Researcher: How does a small protein cover a long, greasy surface that is edged with charges and crossed by exposed backbone? That is the problem posed by this site on an alpha/beta hydrolase fold domain-containing protein from Clavibacter michiganensis, and the candidate is a 74-residue minibinder.

Target: MLLSPALDLSFTDPLIARIQPTDPWLAVDGMRAAVESWRGDLPVEDPRVSPLHGSLAGLGRVTVFSGTHDILFADARAFERKAAAVGHPVRIHVEPNLLHVYALMPIPEGARARDAMVELLLS

Starting binder: QRFVIHLFFFVIVFEGGHLFVVDPSGRRHPLSPEFFFPFAYNDDFLDDDEFKEREREVRDTLFKFLSRLEERLS

Computed backbone of the complex, before any changes:
């Protein structure tokens, strides 16, 4: 289960700059500062820091929730392309114009996303 | 029963009746509101009370949701 996932913590995808004007919550400089503490001594390119560099082998079906007004939508798109290239099953829920972590907001789209997650995790 | 949620860059695991966060080195951390870092970093709005309130709402919703999952799995 992936909720507004950050999957390449270098934040270098060119799509980020195109989304940035619509994202009031996140900016690259702030996220890079947070990642410095999170990664410890591991390089950003390590799959344990940046799962986008890891293998999909052995994963079951992957479900993703992402809004389009989130610079991390770039990572959701990159993951979808990687999964498609190798035929890995993925279900992506994309909400137009919604913000970072919309699935955790007290809005109708968020409540529906949380209900879908309960069904998926308990099925 | 077990589940994994990848939220932002955090990896939240439910295993053996416990919730925890796993960092890149594989260390487990207790899942608590104080552990989660802010979800909002934008230089134009960092000191805005609206961002602080939104972040609190997200955190509260997250913990209510995780409690709902724990109850359903118990």
């Amino acid at each position: 289960m992936l909720l507004s996932p950050a999957l390449d913590l270098s934040f270098t995808d060119p799509l980020i700059a195109r989304i940035q004007p619509t994202d009031p919550w996140l900016a690259v400089d702030g996220m890079r500062a947070a990642v410095e503490s999170w990664r410890g001594d591991l390089p950003v390119e390590d799959p344990r820091v940046s799962p986008l560099h890891g293998s999909l082998a052995g994963l079951g079906r992957v479900t993703v929730f992402s809004g389009t007004h989130d610079i991390l939508f770039a990572d959701a798109r990159a993951f979808e392309r990687k999964a498609a290239a190798v035929g890995h099953p993925v279900r992506i829920h994309v909400e137009p114009n919604l913000l970072h972590v919309y699935a955790l907001m007290p809005i109708p789209e968020g409540a529906r996303a949380r209900d879908a997650m309960v069904e998926l995790l308990l099925s | 029963q077990r589940f994994v949620i990848h939220l932002f860059f955090f990896v939240i695991v439910f295993e053996g009746g416990h919730l925890f966060v796993v960092d890149p080195s594989g260390r487990r951390h207790p899942l608590s509101p104080e552990f989660f870092f802010p979800f909002a970093y934008n230089d134009d709005f960092l000191d805005d009370d609206e961002f602080k309130e939104r972040e609190r709402e997200v955190r509260d919703t997250l913990f209510k949701f995780l409690s709902r999952l724990e109850e359903r799995l118990s």

Modeller: The structures and binding outcomes here are all computed from modelled interfaces, not measured. Each mutant alters the binder and is compared with the baseline, the best design so far.

Researcher: Binder I5, in the first strand, lies against target L3 and L121. Estimate whether I5V improves, impairs or maintains binding.

Modeller: It likely impairs binding, so the starting design remains the baseline. Valine keeps target L3 but loses L121, probably because it is a carbon shorter.

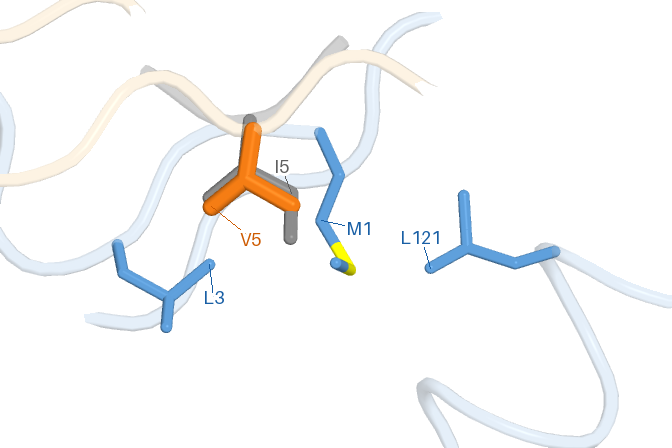
I5V near target M1, L3 and L121, with the old side chain gray, the new one orange and target residues blue. Each close-up shows one of several predicted models, with close polar atoms joined by dashes; some don't hold up in repeat predictions, and the text doesn't count them.

Researcher: Binder L7, in that strand, touches target L3 and L104. In the binder's helix, F65 meets target R114 and M117, and L69 meets V118 and L121. Would L7V+F65L+L69A give a firmer hold?

Modeller: Yes, the predicted hold is firmer, and this becomes the baseline. V7 keeps only target L3, L65 keeps both partners, and A69 keeps only L121. Binder R72 gains a salt bridge to target E119, though I5 loses its contacts. Smaller side chains may let the helix settle better, but no single mutation can take the credit.

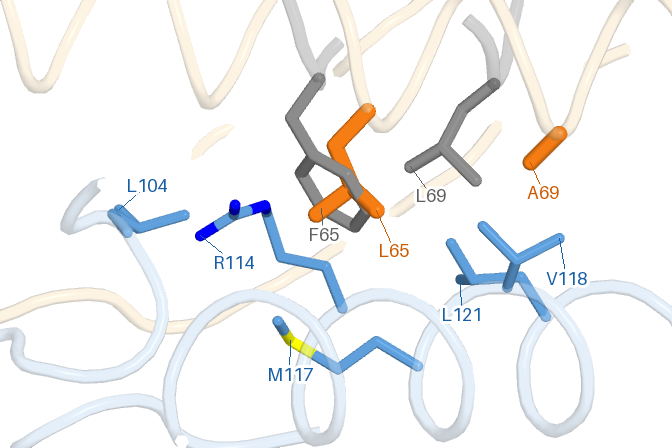
F65L and L69A near target L104, R114, M117, V118 and L121.

Researcher: Binder R68, in the helix, forms a salt bridge with target D115 and touches V118. Is R68I a stronger or weaker candidate?

Modeller: Weaker, by prediction. Isoleucine still meets target V118 but cannot pair with D115. Losing that charge pair is the likely cost, although contacts also shift elsewhere.

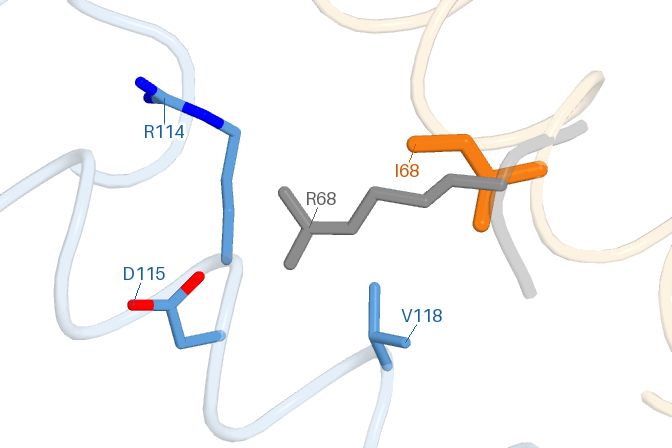
R68I near target R114, D115 and V118.

Researcher: Binder H6 pairs its backbone with target M1 and L3, touches L2 and P5, and hydrogen-bonds to the backbone of A6. Binder P24, in a loop, meets target W38, R48 and V49, while helical T61 meets L104 and R114. Does H6M+P24E+T61L hold more tightly?

Modeller: Seemingly not; its modelled grip loosens. M6 keeps the backbone pairing but loses the bond to target A6, and E24 only grazes W38, L42 and V49. L61 adds target M105 and P106. Replacing a rigid, nonpolar proline with an acid may hurt, but the mutations cannot be separated.

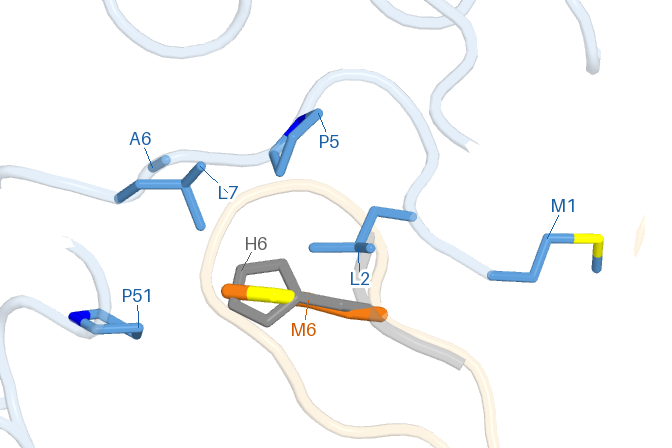
H6M near target M1, L2, P5, A6, L7 and P51.

Researcher: Binder N42, in a loop, hydrogen-bonds to the backbone of target D23 and W25 and touches P24 through A27. Is it fair to say N42R outperforms the baseline?

Modeller: No, predicted performance is on par, and the baseline stays. Arginine gives up that network and just brushes target A27. The contacts don't explain why this costs so little.

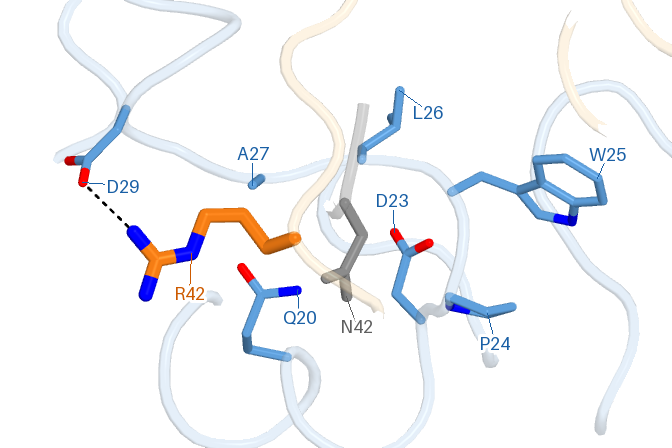
N42R near target D23, P24, W25, L26 and A27.

Researcher: In the same loop, binder A40 touches target M31. Which direction does binding move with A40Y?

Modeller: Nowhere; the prediction stays flat. Y40 pairs its backbone with target A27 and spreads over G30, M31 and A34, while binder F8 loses target L26. There seems to be room for a ring, but no net reward.

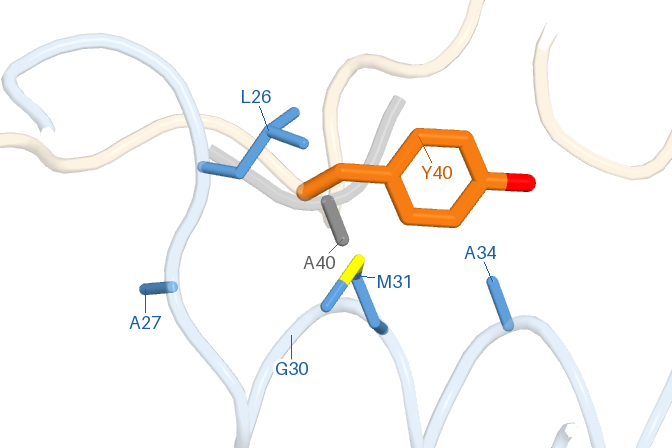
A40Y near target L26, A27, G30, M31 and A34.

Researcher: Back to binder H6, paired with target M1 and L3, touching L2 and P5, and bonded to A6. What is your estimate for H6W?

Modeller: It likely maintains binding. Tryptophan keeps the pairing and adds target L7 and P51, but drops the bond to A6. The extra nonpolar contact may offset the lost polar one.

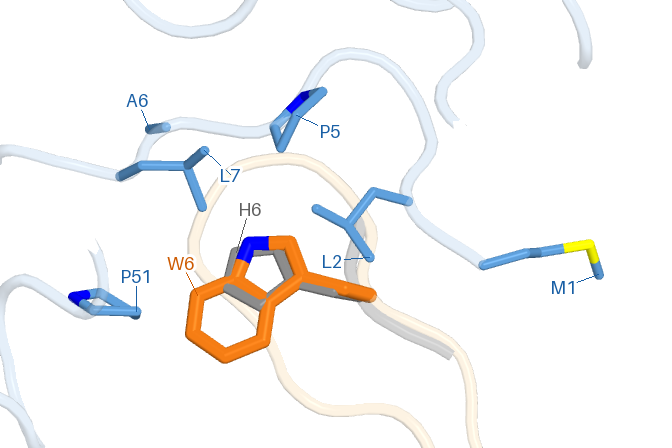
H6W near target M1, L2, P5, A6, L7 and P51.

Researcher: Binder V7 touches target L3. With V7W, would the binder hold on more firmly?

Modeller: No, the computed hold is about as firm as before. The ring reaches target V101 as well, but binder V58 loses target L104, which could make it an even trade.

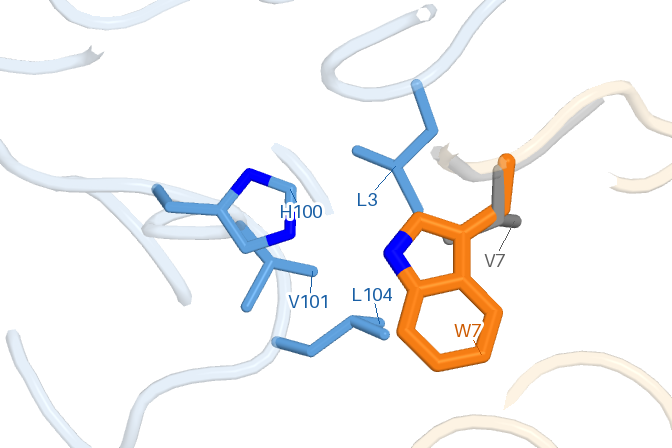
V7W near target L3, H100, V101 and L104.

Researcher: Binder P24 rests against target W38, R48 and V49, helical R54 against W25, and L65 against R114 and M117. Is P24L+R54N+L65Y stronger or weaker?

Modeller: Weaker, the predictions suggest. L24 keeps target W38 but exchanges R48 and V49 for R39 and L42, and N54 still meets W25. Y65 adds target L104, V118 and L121, while binder R68 loses V118 and H6 loses its bond to target A6. Crowding by tyrosine or the missing proline could each be responsible.

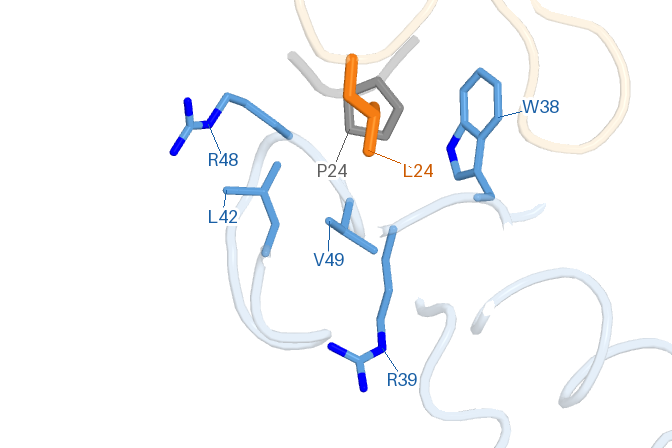
P24L near target W38, R39, L42, R48 and V49.

Researcher: Binder D23, in the third strand, touches target W38, P24 meets W38, R48 and V49, and helical L62 meets L104. Does D23E+P24H+L62K grip more tightly?

Modeller: Seemingly not; the predicted grip is far looser. No reliable bound arrangement emerges, so there are no new contacts to describe. Burying lysine against a leucine would be costly, and the proline is gone again, but both explanations are conjecture.

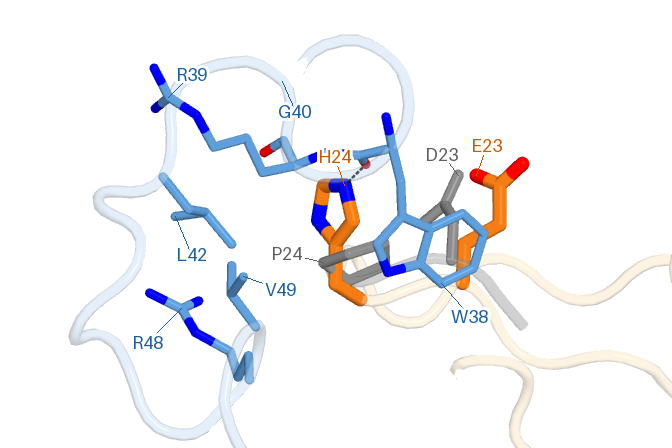
P24H and D23E near target W38, R39, L42, R48 and V49.

Researcher: Binder loop residues P38 and F39 have no consistent partner, and F45 touches target P24. Does P38K+F39G+F45Y beat the baseline?

Modeller: No, it is predicted to be on par. K38 reaches target A34, G39 has no lasting contact, and Y45 stays with target P24. Binder F36 bonds to target H100 through backbone, and F37 finds W25 and L26, so the loop may adapt by rearranging.

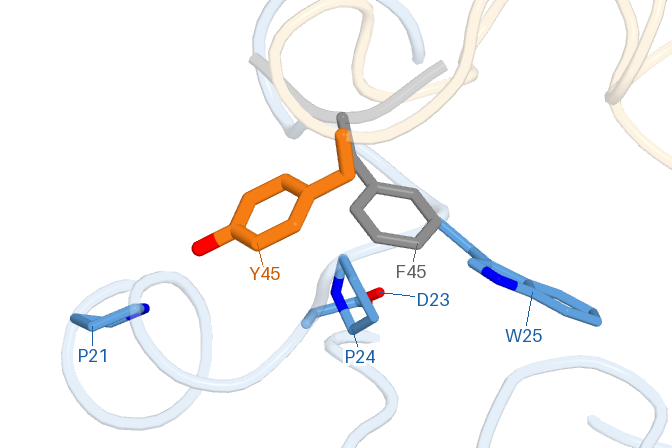
F45Y near target P21, D23, P24 and W25.

Researcher: Binder F3, early in the first strand, leans on target L121. Which way does F3W move binding?

Modeller: Neither way, as modelled. Tryptophan keeps target L121 and adds a hydrogen bond to its backbone. That bond may be worth little if water can satisfy the same groups.

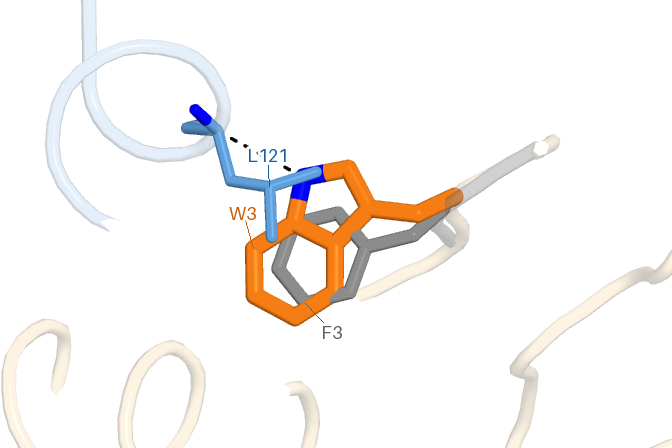
F3W near target L121.

Researcher: Binder F8, just past that strand, makes backbone bonds with target L3, S4 and A6 and touches L26, M31, L72 and H100. Binder F9 meets target A6, L9 and W38, and F39 has no regular partner. What do you expect from F8L+F9Y+F39L?

Modeller: It likely maintains binding. L8 keeps the backbone bonds, along with target M31 and H100. Y9 meets target L9, M31, V35 and W38, and L39 finds A33 and A34. The preserved pairing and new contacts may compensate for the lost ring.

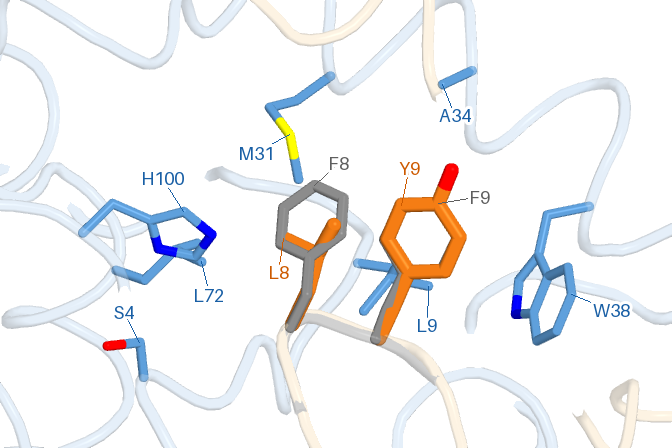
F8L and F9Y near target S4, L9, M31, A34, W38, L72 and H100.

Researcher: Take binder F9 alone, against target A6, L9 and W38. Would F9H hold more firmly?

Modeller: No, less firmly in the prediction. Histidine keeps target L9 and W38 but loses A6. Tyrosine also loses A6 but reaches other residues, so this nonpolar patch probably prefers a larger, greasier ring than histidine's.

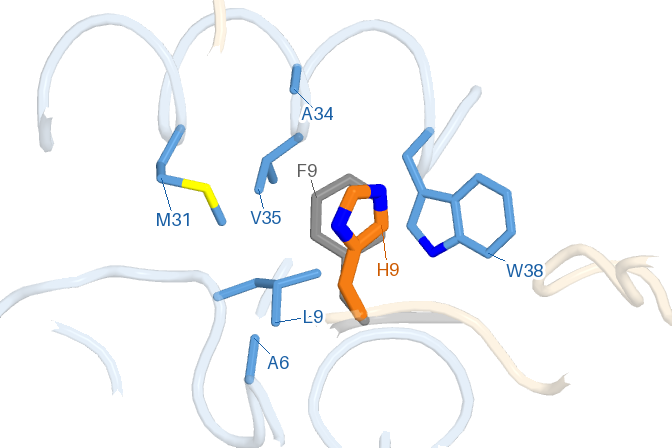
F9H near target A6, L9, M31, A34, V35 and W38.

Researcher: Binder F10, in the second strand, touches target W38, and L65 meets R114 and M117. Binder R72 pairs with target E119 and touches L122. Is F10L+L65I+R72E stronger or weaker?

Modeller: Neither; its computed binding seems equivalent. L10 keeps target W38, I65 keeps only R114, and E72 keeps L122 without the salt bridge. Binder I5 and L66 pick up target L3 and L121, respectively. Either these compensate or the bridge to E119 matters little.

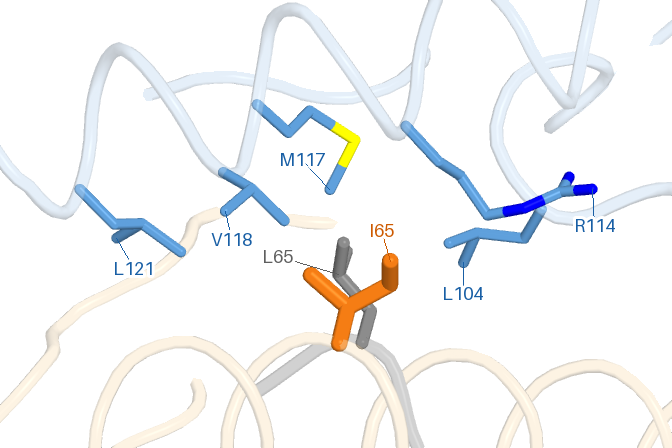
L65I near target L104, R114, M117, V118 and L121.

Researcher: The baseline still has H6, paired with target M1 and L3, touching L2 and P5, and bonded to A6. Does H6Q hold more tightly?

Modeller: Yes, by prediction, and it becomes the baseline. Glutamine loses target P5 but keeps the pairing and the bond to A6. Binder V7, F8 and F9 gain target L104, A6 and V35, respectively, while a few other contacts lapse. A flexible amide may preserve the bond while letting the strand settle, though the contacts don't fully explain the gain.

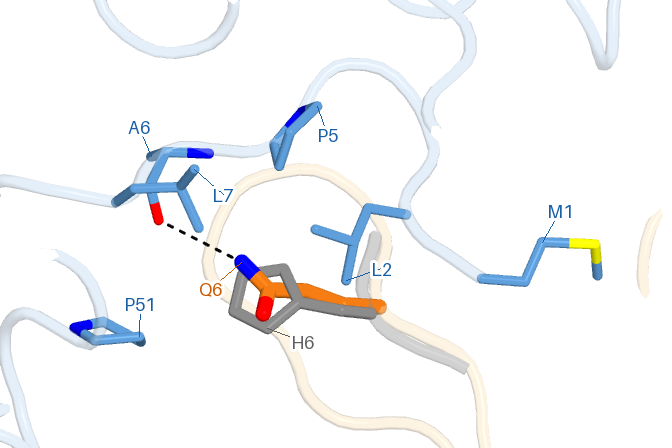
H6Q near target M1, L2, P5, A6, L7 and P51.

Researcher: Binder F8 has its backbone bonds to target L3, S4 and A6 and touches A6, M31, L72 and H100. Binder S25, in a loop, skims target L42. Binder Y41, in another, pairs with target W25 and A27 and covers L26, G30, M31 and A34. Does F8S+S25K+Y41A outperform the baseline?

Modeller: No, the predictions put it on par. S8 keeps only the backbone bonds, and A41 keeps target A27, G30 and M31. K25 forms a salt bridge with target D41 and touches L42, while binder F9 spreads onto target M31 and A34. Those gains may mask the loss of both rings.

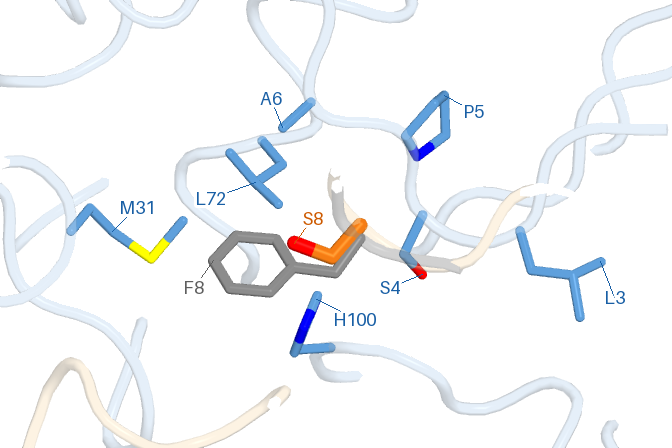
F8S near target L3, S4, P5, A6, M31, L72 and H100.

Researcher: Binder V7 touches target L3 and L104, D23 touches W38, and L73, at the helix's end, touches L122. Where does binding go with V7K+D23K+L73Y?

Modeller: Downward, as predicted. K7 leaves both leucines for target V101, while K23 and Y73 keep their partners. Binder P38 and F39 lose contacts they have in this baseline with target H100 and W25. A charge among leucines is a plausible cause, but it is never tried alone.

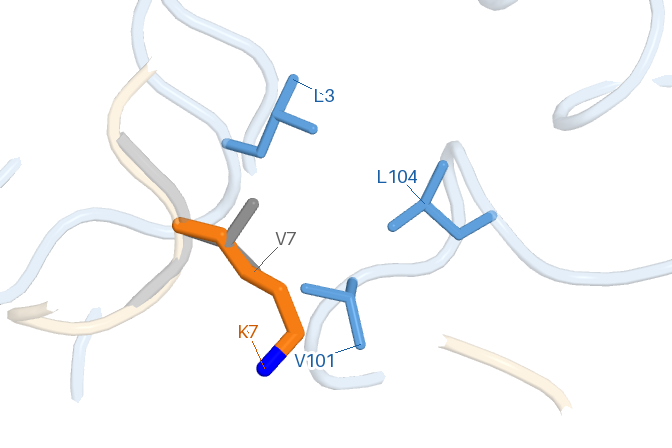
V7K near target L3, V101 and L104.

Researcher: Which design comes out best overall?

Modeller: The one carrying H6Q+L7V+F65L+L69A. It is predicted to bind better than the start, with a confidently modelled interface.

Final binder: QRFVIQVFFFVIVFEGGHLFVVDPSGRRHPLSPEFFFPFAYNDDFLDDDEFKEREREVRDTLFKLLSRAEERLS

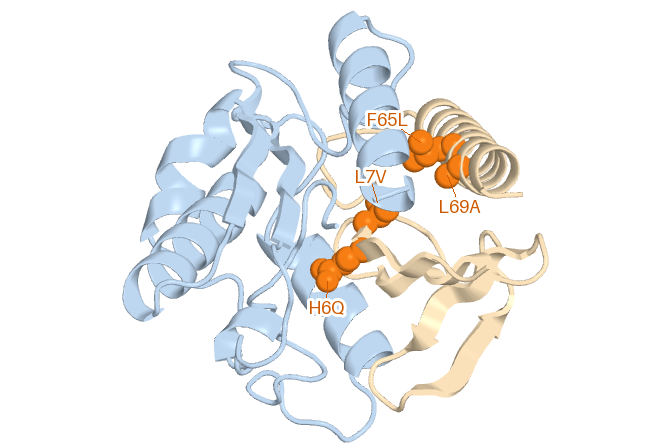
The whole final complex, with the target pale blue, the binder pale orange and side chains that differ from the start as orange spheres.

Researcher: So what does this target want from a binder?

Modeller: The predictions favor backbone pairing from binder positions 6 and 8 to the target's first residues, with glutamine at 6 and nonpolar side chains at 5 and 7. Around target W38, they favor a greasy aromatic at binder 9 and probably proline at 24, since every mutant replacing it fares worse, albeit with other mutations present. Along the binder's helix, they favor arginine at 68 facing target D115, and leucine at 65 with alanine at 69, a pair supported only together with L7V.

The binder's loop around positions 38 to 45 appears tolerant, and larger rings at 3, 6, 7 or 40 bring no predicted gain. The predictions discourage shortening binder I5, putting histidine at 9 or removing the charge at 68 and, more tentatively, placing lysine at 7 or 62 beside the target's leucines.